Researcher: A phenylalanine on a helix stands out at this site. The target is a metal-sulfur cluster assembly factor from Bacteroidota: MNIKTNSNEKCNYALQDLYHVDDPEIGLNIVDLGLLYEMYFDEVDNKLMCIMTLTTQFCPMGDAITTDTRASLAKSFPDWEVTVNLTFDPAWNFSMISPEGRTFLGR

The starting design is an 83-residue minibinder: SRERRARERLYRLMEREMAEPLLDYLREVPPGEREALAEELIRFFRHVARREKKILGLGDEFDEEDREAVREFERRLREIVGQ

This is the structural model for those sequences.
């Protein structure tokens, strides 16, 4: 797990539902694709900031993927203010796919 | 036509949007690792192309034009492996 975070416990909890959020063009969930770069948890103000990417900046599904990500996080942390920010710096690359994801794609 | 636009979208993905980042990544790894990585990239390229064909309503079997696009990607990979 290479997600930058200030709370491994809360991050791991969030990931359980995020495994259900897919990139429809690839057919693999966003966790195994390595699309999640950062999750920051502000427990004083109950704010969650997630920084993520897409496999390409040309993806027409980008709004749907970020919306599904926000919805997943809001379900895991009810009453928290959830912000999902998209970045392409660094650009996603193939090495970001988890070993499990590579096995799925090799089939 | 709808089919023509679908095919244009498919080949834009295959020839540019997917191919170029994968080739760029292959250039970044050490030469000794490139052959094994190239094999993974070919499988990924085919996987995504097949899914995109299905989404676009073009079926999931590769026709001759699709196979030509795959062969072009393979050729570009081999050029990098040989560097």
């Amino acid at each position: 797990m290479n997600i930058k975070t200030n709370s491994n416990e809360k991050c791991n909890y969030a990931l359980q539902d995020l495994y259900h959020v897919d990139d429809p063009e690839i057919g693999l969930n966003i966790v195994d694709l390595g699309l999640l770069y950062e999750m920051y948890f502000d427990e004083v103000d109950n704010k969650l900031m997630c920084i993520m990417t897409l496999t390409t900046q040309f993806c027409p599904m980008g709004d749907a993927i970020t919306t599904d990500t926000r919805a997943s996080l809001a379900k895991s942390f009810p009453d928290w203010e959830v912000t999902v920010n998209l970045t392409f710096d660094p650009a996603w690359n193939f090495s970001m796919i988890s070993p499990e994801g590579r096995t799925f794609l090799g089939r | 036509s709808r089919e023509r636009r679908a095919r244009e979208r498919l080949y834009r993905l295959m020839e540019r949007e997917m191919a170029e980042p994968l080739l760029d990544y292959l250039r970044e790894v050490p030469p000794g690792e490139r052959e094994a990585l190239a094999e993974e990239l070919i499988r990924f390229f085919r996987h995504v192309a097949r899914r995109e064909k299905k989404i676009l309503g073009l079926g999931d079997e590769f026709d001759e034009e699709d196979r030509e696009a795959v062969r072009e990607f393979e050729r570009r990979l081999r050029e990098i492996v040989g560097q």

How do they meet?

Modeller: The structures are predictions, and every verdict on binding is computed from their interfaces, not measured. That phenylalanine, target F94, is surrounded by L22 and Y25 from the binder's first helix and L37, E40, L41 and F44 from its second. Farther along, the second helix meets the target's P24–G27 loop. Each variant is compared with the parent sequence, the best design so far.

Researcher: What does R43Y do to the binder?

Modeller: It is expected to reduce affinity. The arginine only grazes target G106, so its contacts do little to explain why the tyrosine variant has no reliable placement.

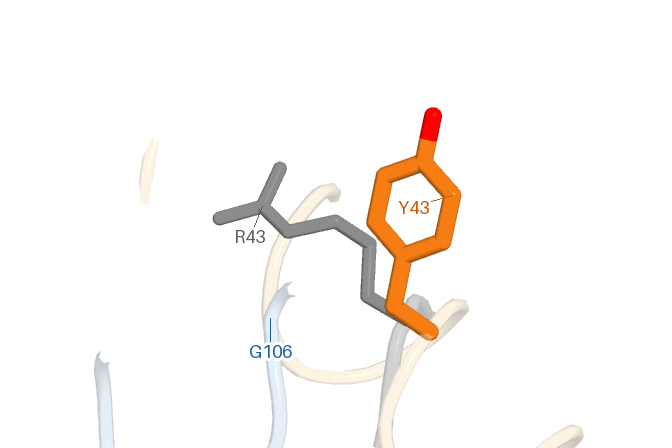
R43Y near target G106, with the old side chain gray, the new one orange and target residues blue. Dashes in these pictures mark polar contacts in a single prediction; the description keeps to bonds found in a majority of the models.

Researcher: And R51L?

Modeller: This variant is predicted to bind far more weakly. R51 lies along target E25, I26 and G27 and hydrogen-bonds to the P24 backbone. Leucine's side chain cannot donate that bond, which may be why no dependable pose emerges.

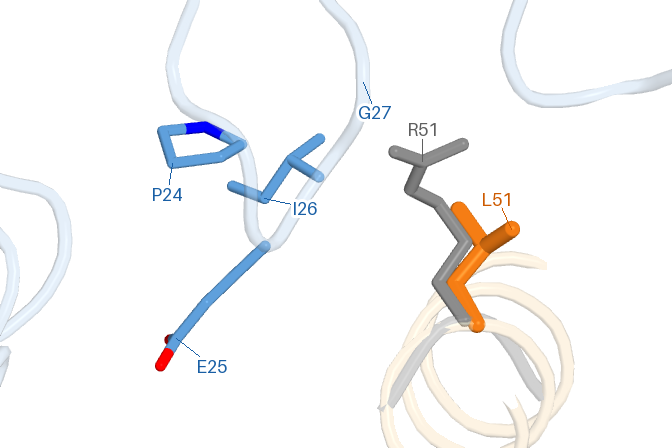
R51L overlaid on the parent's pose, beside target P24–G27.

Researcher: How does L41F fare?

Modeller: It is expected to be a much weaker binder. L41 nestles against target F94, and a rigid, larger ring plausibly crowds that spot, though the variant's placement is uncertain.

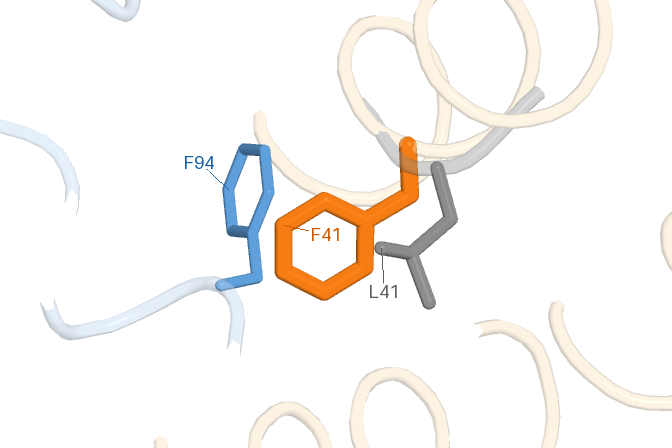
L41F beside target F94.

Researcher: What about F44H/V48S?

Modeller: The pair is expected to reduce affinity sharply, leaving no trustworthy pose. F44 contacts target I26, F94 and L105, while V48 skims E25 and I26. Polar replacements probably suit this greasy surface poorly, but their effects cannot be separated.

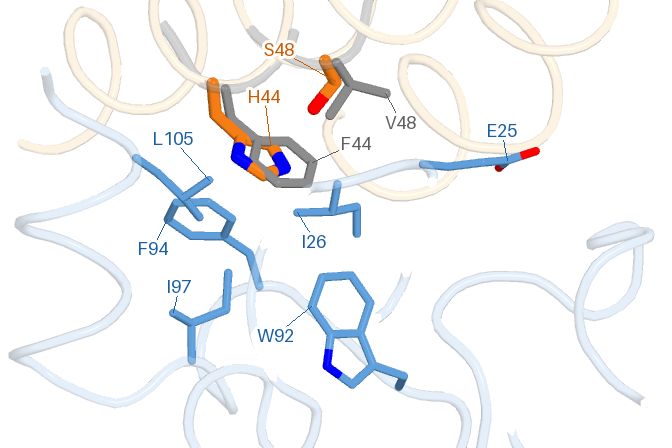
F44H/V48S overlaid on the parent's pose, with target I26, F94 and L105 among the neighbors.

Researcher: And Y25Q/R51K?

Modeller: That variant is predicted to bind more weakly. Y25 covers target N93, F94 and S95, whereas glutamine touches N93 and hydrogen-bonds to the F94 backbone. Lysine keeps the charge at 51 but loses target G27 and the P24 bond. Either edit could be responsible.

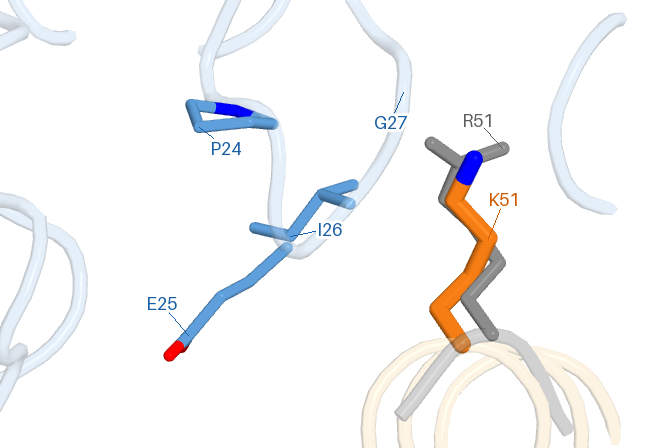
R51K beside target P24–G27.

Researcher: What happens with L37V?

Modeller: Predicted affinity is essentially unchanged, and the parent sequence stays. The shorter valine no longer reaches target F94, suggesting that this leucine contact is dispensable.

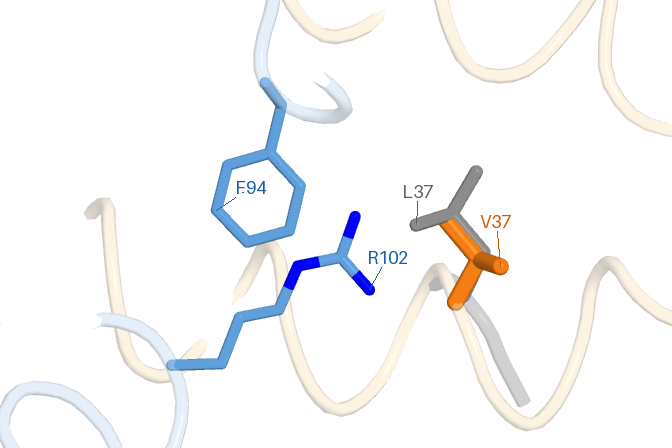
L37V near target F94 and R102.

Researcher: And L37E?

Modeller: It is expected to enhance affinity. Glutamate trades the F94 contact for a salt bridge to target R102, which binder E40 also engages. Elsewhere, binder E17 gains a hydrogen bond to target T56, and binder H47 settles against I26. Charge pairing is the likely benefit, and L37E enters the parent sequence.

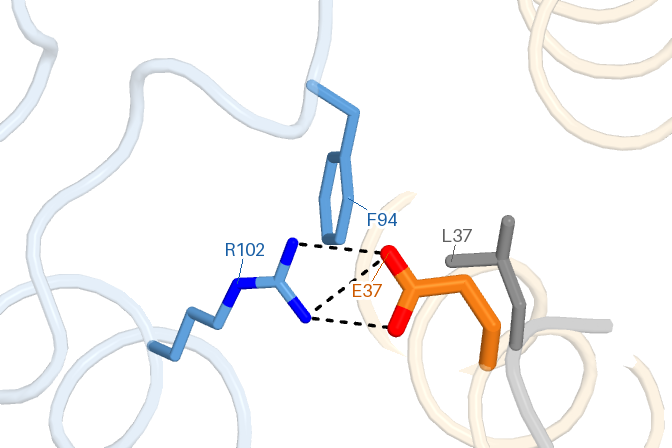
L37E near target F94 and R102.

Researcher: What comes of Y25F/R43Q?

Modeller: The result is expected to be a far weaker binder. Phenylalanine keeps target F94 and S95 but loses N93. R43 now rests against target G106, while glutamine only brushes it and L105. Losing the hydroxyl or the charge could matter, though the contact changes seem small for such a drop.

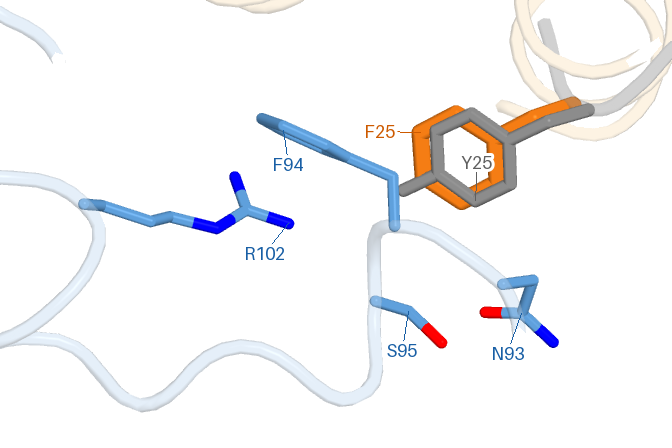
Y25F near target N93, F94, S95 and R102.

Researcher: And V48F?

Modeller: This one is predicted to bind more weakly. Both side chains merely skim target E25 and I26, so the added bulk gains nothing visible, and the contacts leave the loss unexplained.

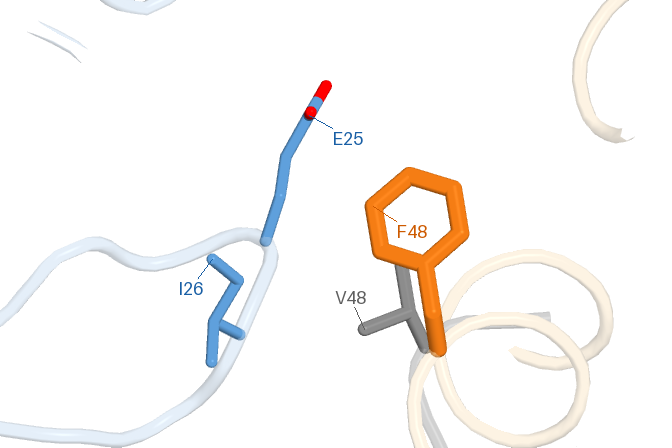
V48F beside target E25 and I26.

Researcher: How about L13E/E17S?

Modeller: Together they are expected to make a stronger binder. Position 13 goes from no lasting contact to grazing target F58, and serine replaces the hydrogen bond to target T56 with simple packing. Binder R16 now meets F58 and F44 reaches W92, while R43 leaves G106. The helices may seat better, but neither edit can be credited alone. Both are carried forward.

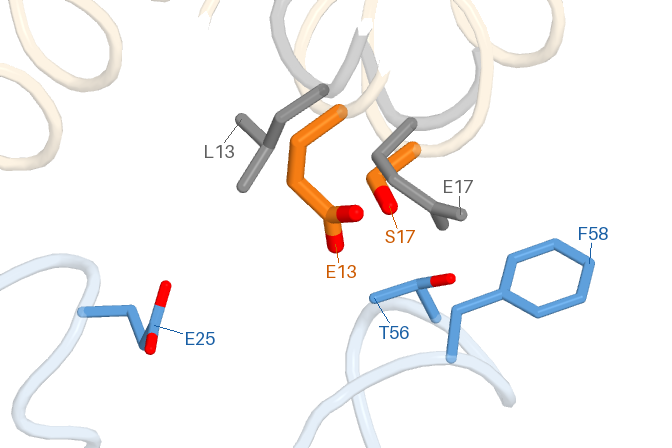
L13E/E17S near target E25, T56 and F58.

Researcher: What does F44W/R51L do?

Modeller: It is expected to reduce affinity greatly, and its pose is unreliable. In the parent sequence, F44 fits among target I26, W92, F94 and L105, and R51 hydrogen-bonds to the P24–I26 backbone. R51L alone already gives a large predicted loss, so tryptophan's own effect is unclear.

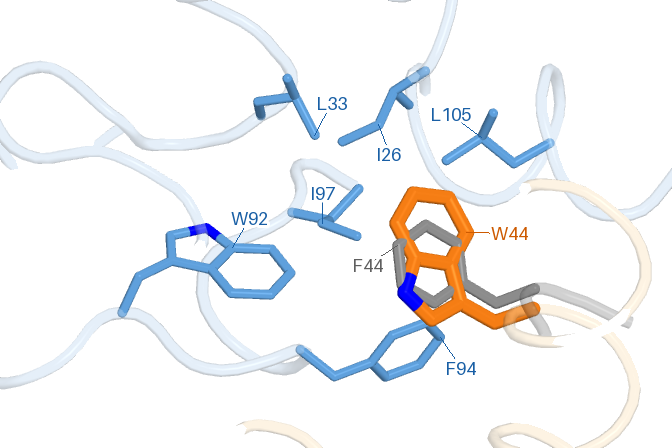
F44W among target residues including I26, W92, F94 and L105.

Researcher: And Y25F/I55T?

Modeller: The variant is predicted to bind much more weakly. Phenylalanine retains target N93, F94 and S95, but the smaller threonine loses isoleucine's contact with target E25. New packing of binder E40 against R102 and R43 against G106 does not compensate. Both Y25F variants fare badly, hinting that the hydroxyl matters, though neither isolates it.

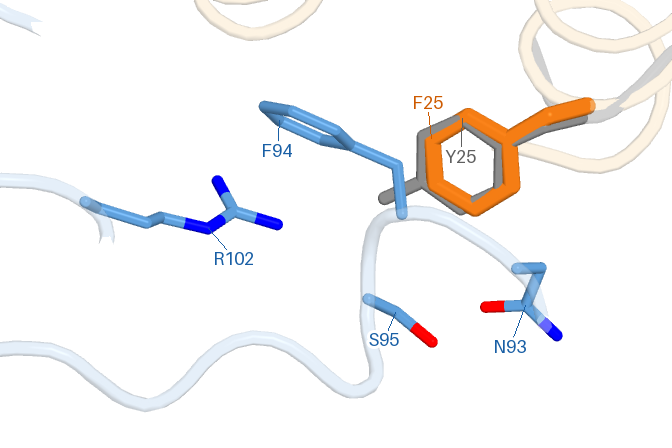
Y25F beside target N93, F94, S95 and R102.

Researcher: What about M14H?

Modeller: It is expected to be a weaker binder. Where methionine has no consistent partner, histidine hydrogen-bonds to target E25 and touches T56, and binder I55 gains P24. However, binder R16, S17 and Y25 lose target F58, T56 and N93, respectively. The new bond may come at the cost of shifting the first helix.

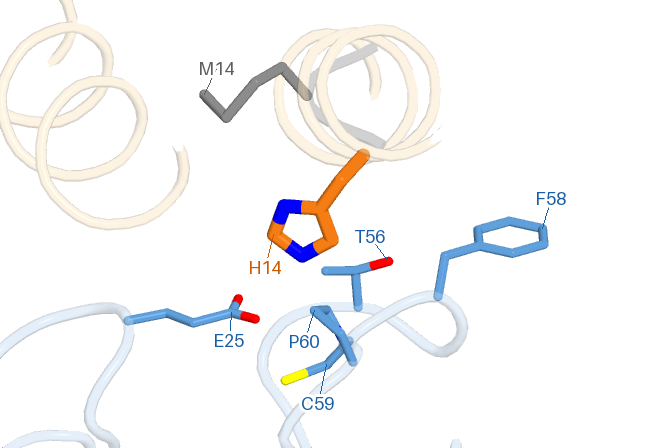
M14H near target E25, T56 and F58, with the old binder overlaid on the new pose.

Researcher: And A36E/E52R?

Modeller: These edits are expected to reduce affinity steeply. A36 makes no regular contact, and E52 lies against the like-charged target E25. Reversing that charge looks sensible, yet no credible pose results, and the contacts cannot say which edit is responsible.

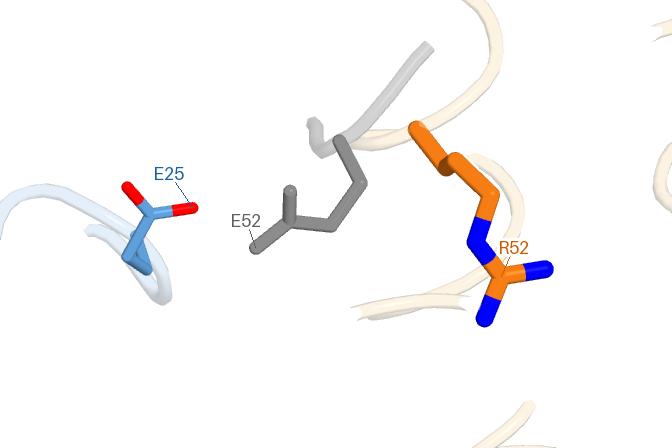
E52R beside target E25.

Researcher: How does P21I turn out?

Modeller: It is predicted to bind more tightly and becomes the parent sequence. Proline has no stable target contact, whereas isoleucine leans on target W92. Binder M18 also gains W92, M14 reaches P60, and S17 moves from T56 to F58, while R16 loses F58 and Y25 loses N93. Covering the tryptophan probably helps, and removing a proline may also regularize the helix.

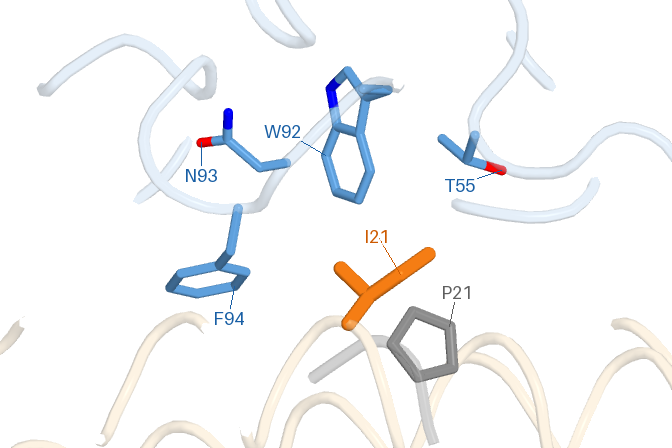
P21I near target T55, W92, N93 and F94.

Researcher: And V70I?

Modeller: Affinity is expected to stay about level. This position is on the binder's third helix, where neither side chain engages the target. The edit is not kept.

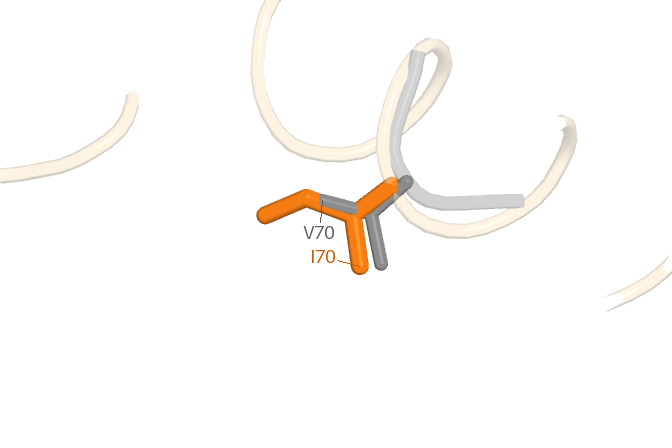
V70I, with no target residue close enough to draw.

Researcher: What about E13A/S17E?

Modeller: It is predicted to bind about as tightly, so the parent sequence stands. Alanine gives up target F58, while glutamate at 17 touches both F58 and T56. The changes may offset each other.

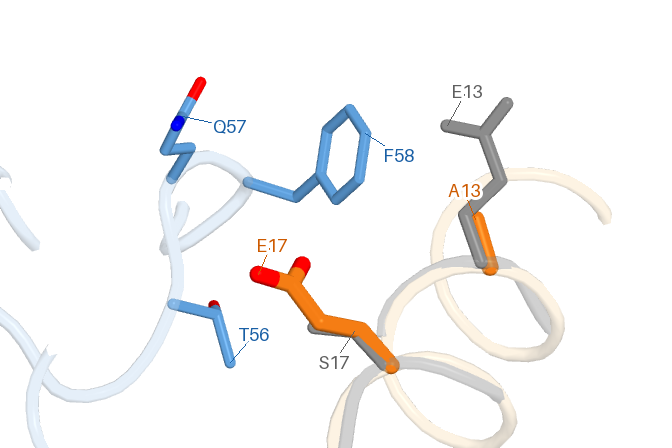
E13A/S17E near target T56, Q57 and F58.

Researcher: And R51P?

Modeller: This edit is expected to reduce affinity. Proline keeps only target E25, losing I26, G27 and the P24 hydrogen bond, and binder F44 loses target I97. That again suggests arginine's reach and bonding matter, although it does not explain why leucine fares worse than proline.

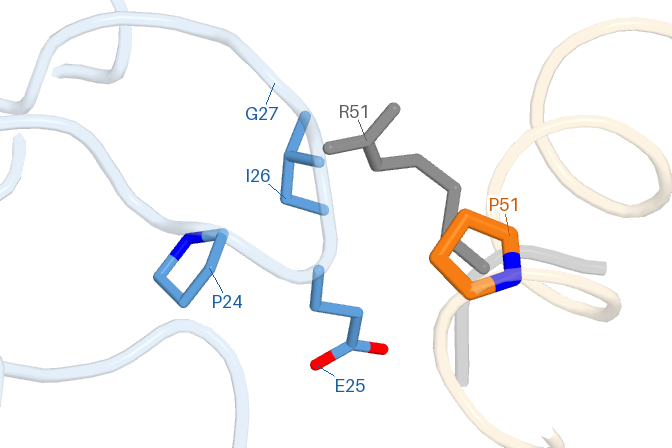
R51P beside target P24–G27.

Researcher: Which design is best overall?

Modeller: The one carrying L13E/E17S/P21I/L37E. It has a confidently modelled interface and is expected to be a far stronger binder than the starting design: SRERRARERLYREMERSMAEILLDYLREVPPGEREAEAEELIRFFRHVARREKKILGLGDEFDEEDREAVREFERRLREIVGQ

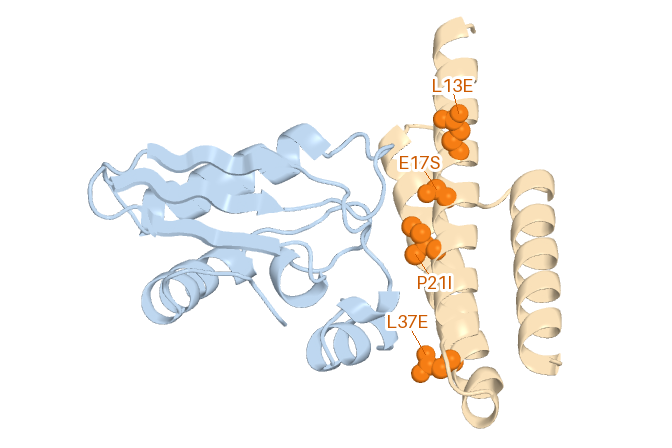
The final complex, with the target pale blue, the binder pale orange and side chains that differ from the start as orange spheres.

Researcher: What does this target want from a binder?

Modeller: The predictions favor a fitted hydrophobic cover over target F94 and W92, supplied by binder M18, I21, L22, L41 and F44, with F44 also reaching I26, I97 and L105. Target R102 suits glutamates at binder positions 37 and 40, and it hydrogen-bonds to Y25 in the final design. The target's P24–G27 loop favors arginine at 51 for backbone hydrogen bonding, supported by H47, V48 and I55. Binder positions 13, 14 and 17 meet target F58, with some latitude at 13 and 17.

The predictions disfavor phenylalanine at 41 or 48, histidine at 14, tyrosine at 43, and replacing R51. Changes to Y25, F44, E52 and I55 also look risky, though that evidence comes only from paired edits.